# Tuning a minibinder against a Halomonadaceae cation transporter

The target is a cation transporter from Halomonadaceae.

Target sequence: MKFDQFVRLARQSSIAELHIESHEGNVFVFRALTQDGEENVLEDSHGQPLRPHSLSDARERLIKAGGLEELPLYLVQQVPYDEMIGLEADQEAHKTPMTLHSGV

Starting binder sequence: SVSRRDIEELARLMREFMRSASPEERHLTLIKLRNLQRLAREGEVTVMSFENYVEILMEIFKDNERNRRRLREFLRRFRASQ

Structure prediction before any mutation:
């Protein structure tokens, strides 16, 4: 899903959640969950995955787009298989609610 | 690249935070601690990557003002020493 398309859909309330996914080495991607349950990685204009270099950068991109203040936003951390052995109550990933504007 | 001393200090804070954390907070922090330690042994910890660990910890502990304040202090001192 292109970032511009995501912004238009989000402003139309067609995006249920946006995830900022943190992978090993703190590599980030955006993954949008649509209201109908589809998941899409957000892409640049060339079709490559957007890769914000920090949580602050991810927030800045969303703030610059505008009109996303009510979009549910989550930090999602991938859990390695060996780390899940002690946690039987949940899946491979954990969601941490975020605000678009971080507190000072 | 980030010094071993700074990496060890952040790891110490993470361990300290885990002692009083909820089970979920402790688990999420342990994931990042192990990732940081592996990266330090097998690769290079850049300043950007290191600051990302601190920002992620601030989100994990967003409802813990004492831990967030200590992370802000750590980050200020780290940046001043770069």
């Amino acid at each position: 899903m292109k970032f511009d398309q995501f912004v238009r859909l989000a402003r139309q309330s067609s995006i249920a959640e946006l995830h900022i996914e943190s992978h090993e080495g703190n590599v980030f991607v955006f993954r949008a969950l649509t209201q109908d349950g589809e998941e899409n990685v957000l892409e640049d204009s060339h079709g490559q995955p957007l890769r914000p270099h920090s949580l602050s950068d991810a927030r800045e991109r969303l703030i610059k787009a505008g009109g996303l203040e009510e979009l549910p936003l989550y930090l999602v951390q991938q859990v390695p298989y060996d780390e899940m052995i002690g946690l039987e109550a949940d899946q491979e990933a954990h969601k941490t609610p975020m605000t678009l504007h971080s507190g000072v | 690249s980030v010094s071993r001393r700074d990496i060890e200090e952040l790891a110490r804070l993470m361990r300290e935070f885990m002692r009083s954390a909820s089970p979920e907070e402790r688990h999420l922090t342990l994931i990042k601690l192990r990732n940081l330690q592996r990266l330090a042994r097998e690769g290079e910890v850049t300043v950007m990557s290191f600051e990302n660990y601190v920002e992620i910890l601030m989100e994990i502990f967003k409802d813990n003002e004492r831990n967030r304040r200590r992370l802000r202090e750590f980050l200020r001192r780290f940046r001043a020493s770069q």

All structures and effects on binding here are computational predictions, not measurements.

## Round 1: L28M

Q: What does L28M do in the binder's second helix?

A: It is predicted to be tolerated, so the starting design remains the reference, the best design so far. Leucine rests against target H94. The longer methionine also reaches target Q77, but binder N52 and Y53 lose their packing against target N26.

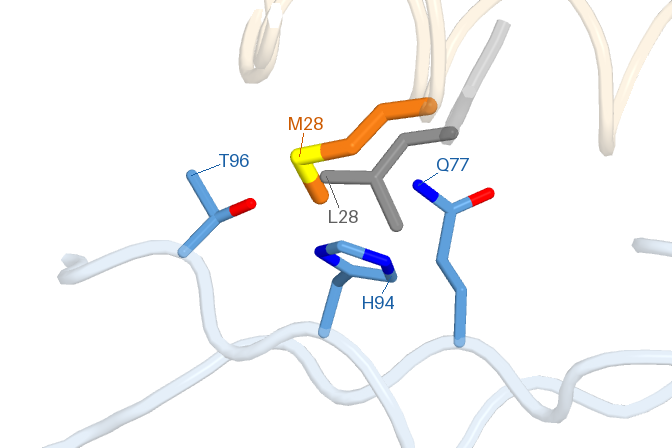
L28M beside target Q77, H94 and T96, with the old side chain gray, the new one orange and target residues blue. These views use one predicted model apiece and draw its polar contacts as dashes; the description keeps to bonds found in a majority of the models.

## Round 2: H27M

Q: How does H27M fare, one position earlier?

A: The predicted effect is negative, and histidine stays. It lies against target L87 and H94, whereas the methionine variant cannot be placed reliably. A flat ring may fit here better than a flexible chain.

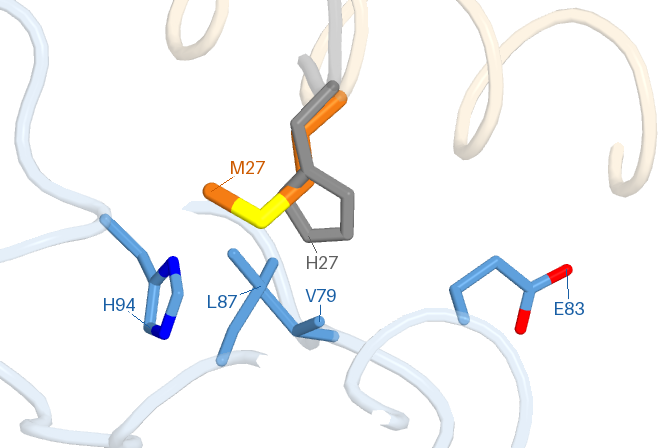
H27M near target V79, E83, L87 and H94.

## Round 3: E24F

Q: What happens when E24F puts an aromatic ring on helix 2?

A: The predicted effect is neutral, and the reference stands. The binder's glutamate only grazes target H94 and K95. Phenylalanine settles against target A93, while binder M48 loses contact with target H53.

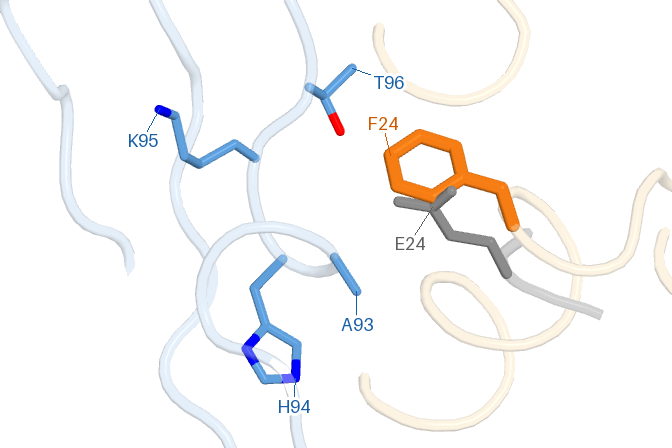
E24F with target A93, H94, K95 and T96.

## Round 4: M48H

Q: Does M48H in helix 3 make a difference?

A: Essentially none is predicted, so methionine stays. Both side chains lean on target H53. Histidine adds a hydrogen bond to that residue's backbone, with no apparent benefit.

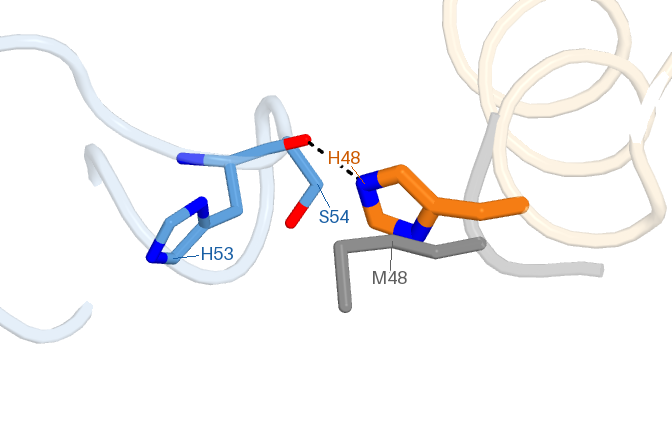
M48H next to target H53 and S54.

## Round 5: I31L

Q: What comes of moving a side-chain branch in helix 2 with I31L?

A: The mutation is predicted to be tolerated but is not kept. Either hydrophobic residue covers target V79. Elsewhere, binder R38 gains a salt bridge to target E83, and binder M48 leaves target H53.

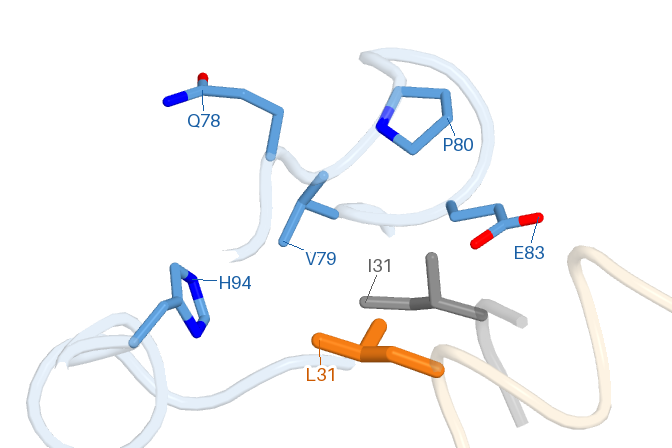
I31L among target V79, P80, E83 and H94.

## Round 6: K62R

Q: How does K62R, in a binder loop, compare?

A: Its predicted effect is neutral, and lysine remains. Both basic residues hydrogen-bond to the backbone of target P97. Arginine's extra packing against target T96 brings no clear gain.

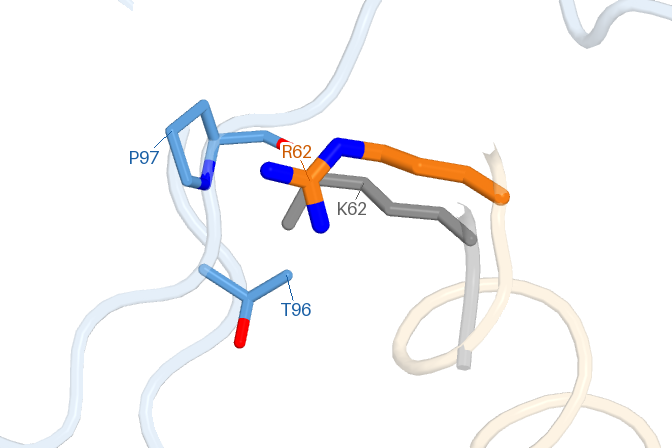
K62R alongside target T96 and P97.

## Round 7: N35D

Q: What follows when N35D turns a helix 2 amide into an acid?

A: The predicted effect is positive, and this variant becomes the reference. Asparagine hardly reaches target E24. Aspartate sits against it and accepts a hydrogen bond from the backbone of target G25, which may outweigh the cost of bringing two negative charges together.

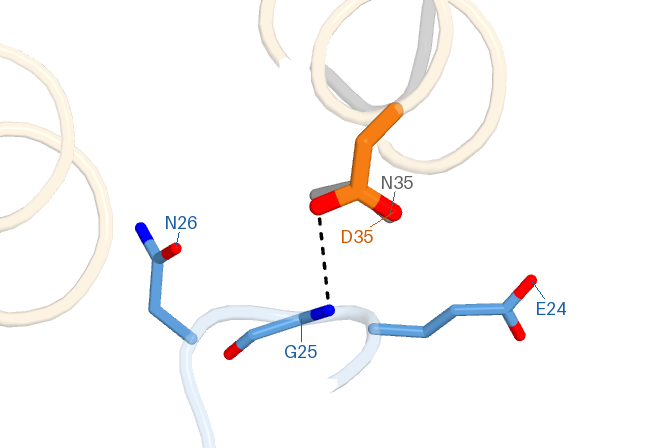
N35D at target E24, G25 and N26.

## Round 8: N52L+E55I

Q: What does the hydrophobic pair N52L+E55I do to helix 3?

A: It is predicted to be severely damaging and is dropped. Binder N52 contacts target N26, F28 and S54 and hydrogen-bonds to the backbone of target H53. Binder E55 bonds to the target's S56 side chain and its backbone at L55 and S56. Neither new side chain can make such bonds, which may be why no dependable binding pose emerges. The two mutations' contributions cannot be separated.

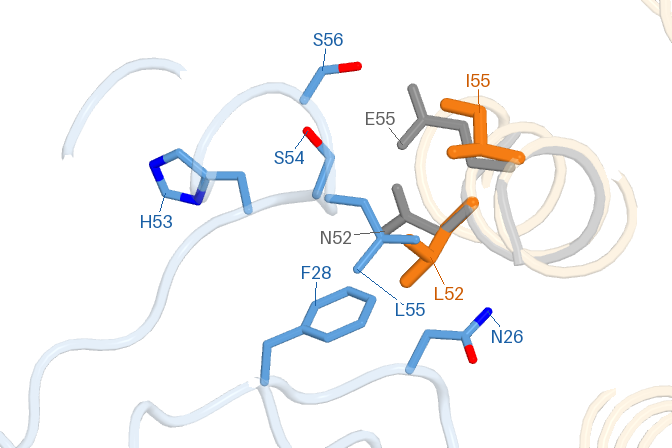
N52L+E55I overlaid on the reference pose, with target N26, F28 and H53 through S56.

## Round 9: R19E+D35M

Q: How does R19E+D35M play out?

A: Together they are predicted to be tolerated, and neither is carried forward. Binder position 19, in helix 1, has no lasting target contact either way. Methionine at 35 gives up the bond to target G25 but packs against target E24 and P80, possibly an even trade.

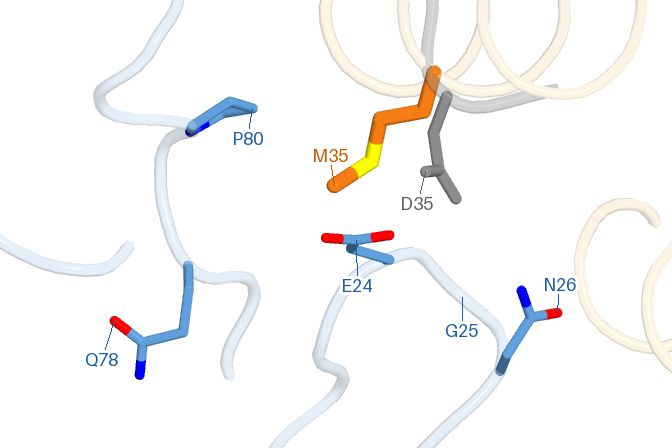
D35M near target E24, G25, N26 and P80.

## Round 10: D35R

Q: What if D35R reverses the charge at that helix 2 position?

A: The predicted effect is strongly negative, so aspartate stays. Its contacts with target E24 and G25 give way to an uncertain pose. Charge alone would favor arginine beside target E24, and the long methionine is accepted in round 9, so the bulky, charged tip may be what fits poorly.

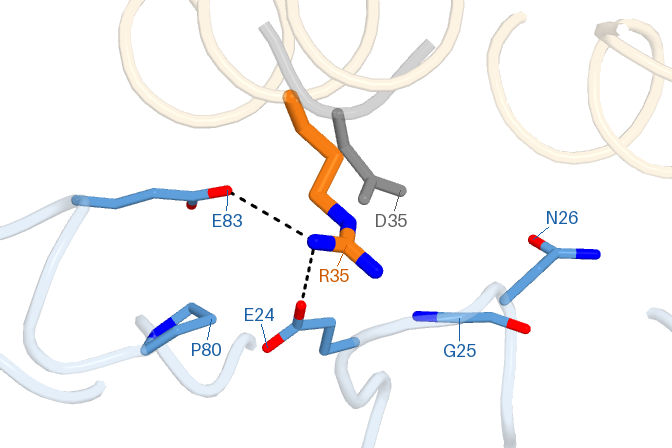
D35R with target E24, G25, P80 and E83.

## Round 11: K32Y

Q: What is the effect of K32Y in helix 2?

A: It is predicted to be highly damaging and is discarded. Lysine hydrogen-bonds to target S22 and N26 and lies along target Q77. With tyrosine the binder has no convincing placement, perhaps because the rigid ring is too wide for this site.

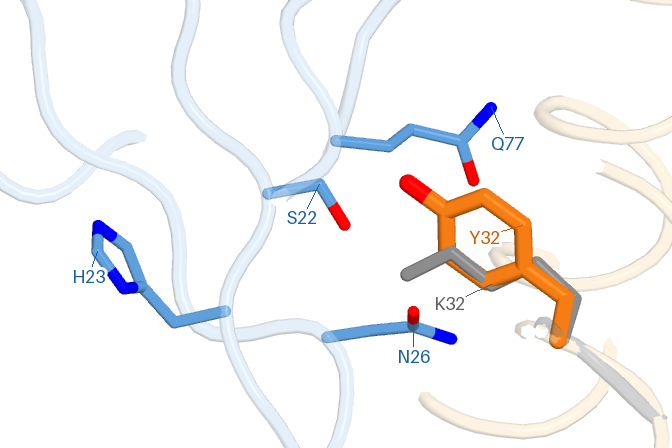
K32Y overlaid on the reference pose, with target S22, H23, N26 and Q77.

## Round 12: I60H

Q: Where does I60H, in helix 3, leave the design?

A: The predicted effect is negative, and isoleucine is retained. It only brushes target Q77, yet the histidine variant cannot be positioned with confidence. The contacts do not explain this result.

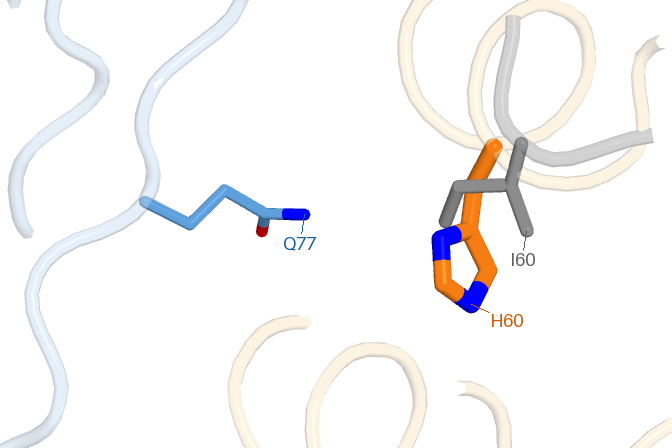
I60H beside target Q77.

## Round 13: E24K

Q: What does the charge reversal E24K do in helix 2?

A: It is predicted to be highly advantageous and joins N35D in the reference. Going into this round, binder E24 hydrogen-bonds to target H94. Lysine instead bonds to the backbone of target E92 and K95 and rests on target A93. Phenylalanine also reaches A93 without benefit, so the gain probably comes from lysine's amino group meeting backbone carbonyls.

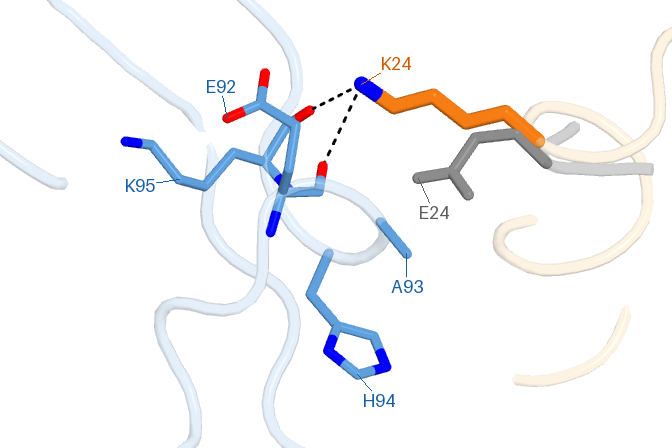
E24K with target E92, A93, H94 and K95.

## Round 14: K32A+E55D

Q: What happens when K32A+E55D shortens side chains on helices 2 and 3?

A: The predicted effect is strongly negative, and both are dropped. The binder adopts a different pose, with alanine keeping none of lysine's contacts to target S22, N26 and Q77. Aspartate exchanges glutamate's bonds to target L55 and S56 for a salt bridge to target R59 and a bond to the backbone of target G103. Either mutation, or both, could be responsible.

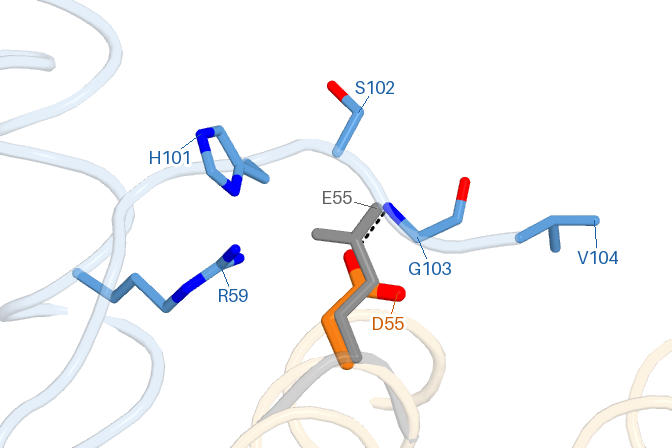
E55D near target R59, S102 and G103, with the reference binder overlaid on the variant's pose.

## Round 15: Y53H

Q: How does the smaller ring of Y53H fare in helix 3?

A: It is predicted to be tolerated, leaving the reference unchanged. Tyrosine's packing against target N26 becomes a hydrogen bond from histidine. Binder L39 gains contact with target G25, while binder K32 loses target S22 and Q77.

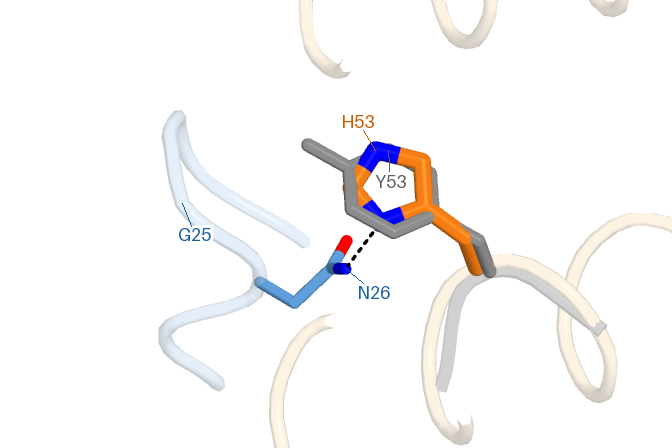
Y53H next to target G25 and N26.

## Round 16: E42R

Q: What results from swapping acid for base with E42R in helix 2?

A: The predicted effect is positive, and the reference takes on E42R. Glutamate has no persistent target contact, whereas arginine forms a salt bridge with target E24. Complementary charge is the likely reason for the gain.

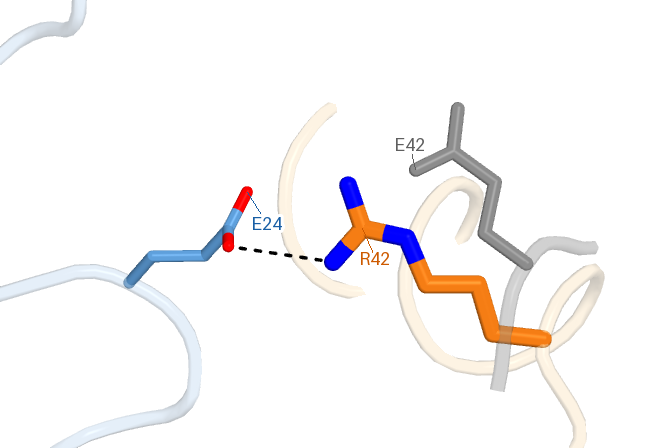
E42R and target E24.

## Round 17: K32S+F50I

Q: How does K32S+F50I, spanning helices 2 and 3, compare?

A: The pair is predicted to be advantageous, and both enter the reference. Serine replaces lysine's bonds to target S22 and N26 with a hydrogen bond to target Q77. Binder position 50 stays out of regular contact with the target.

Other contacts shift too: binder I31 meets target Q77, binder R38 meets target P80, and binder N52 takes over from D35 in bonding to the backbone of target G25. A smaller residue at 32 may let the helices settle, but neither mutation is tested alone.

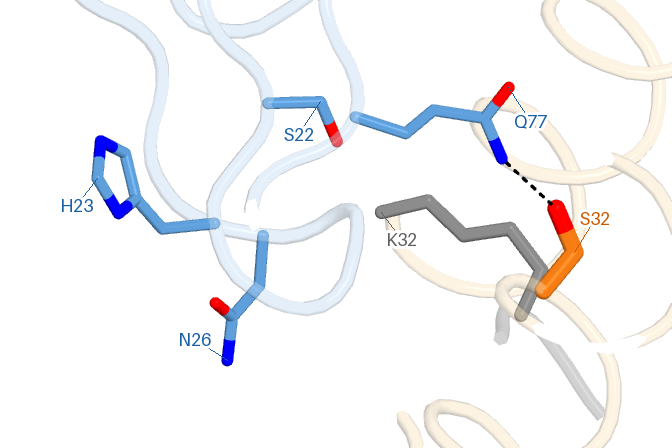
K32S among target S22, H23, N26 and Q77.

## Round 18: S32T

Q: Does the added methyl group of S32T matter?

A: The predicted effect is neutral, so serine stays. Threonine's hydroxyl preserves the hydrogen bond to target Q77, although binder I31 no longer packs against that residue.

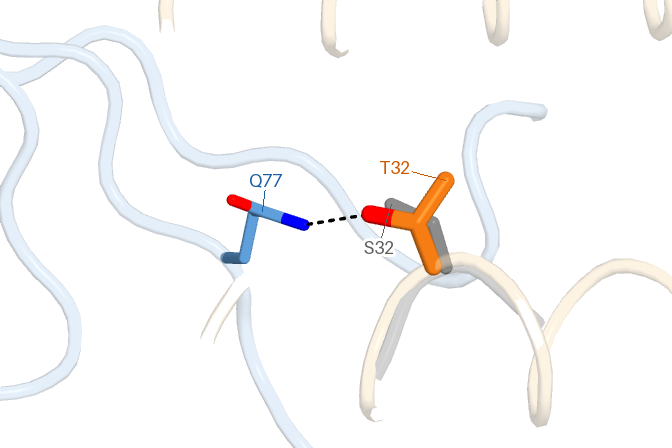
S32T beside target Q77.

## Round 19: S49E

Q: What does S49E do in helix 3?

A: It is predicted to be severely damaging and is not kept. Serine makes only glancing contact with target N26, and the glutamate variant has no reliable pose. Added size or charge may be at fault, but the contacts do not settle it.

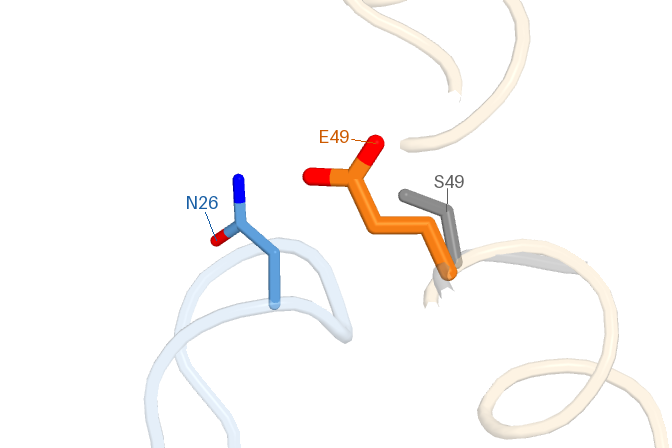
S49E overlaid on the reference pose, with target N26.

## What this target wants from a binder

The best design overall carries E24K+K32S+N35D+E42R+F50I, and their combined predicted effect relative to the start is strongly positive.

Final binder sequence: SVSRRDIEELARLMREFMRSASPKERHLTLISLRDLQRLARRGEVTVMSIENYVEILMEIFKDNERNRRRLREFLRRFRASQ

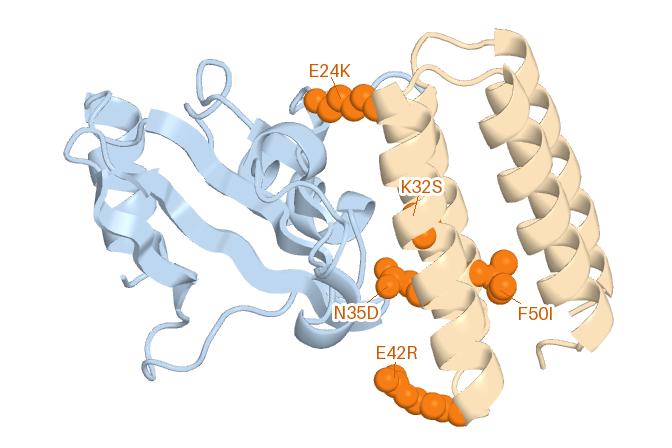
The final complex, with the target pale blue, the binder pale orange and side chains that differ from the start as orange spheres.

The predictions favor an interface carried by binder helices 2 and 3. On helix 2, they favor lysine at 24 to reach the backbone of target E92 and K95, histidine at 27 against target L87 and H94, and hydrophobic residues at 28 and 31 against target H94 and V79. A small hydroxyl side chain at 32 suits target Q77, at least alongside F50I. Around target E24, the preferred arrangement is aspartate at binder position 35, with arginines at 38 and 42 supplying salt bridges.

On helix 3, the favored designs keep polar N52 and E55 for hydrogen bonds to the target backbone at H53, L55 and S56. Binder Y53 and I56 provide packing, binder E59 pairs with target R59, and a basic residue at loop position 62 reaches the backbone of target P97.

The predictions argue against methionine at binder position 27, tyrosine at 32, arginine at 35, glutamate at 49 and histidine at 60, as well as N52L+E55I and K32A+E55D. Placement counts as much as charge: near the same target glutamate, arginine is predicted to help at 42 and to do serious harm at 35.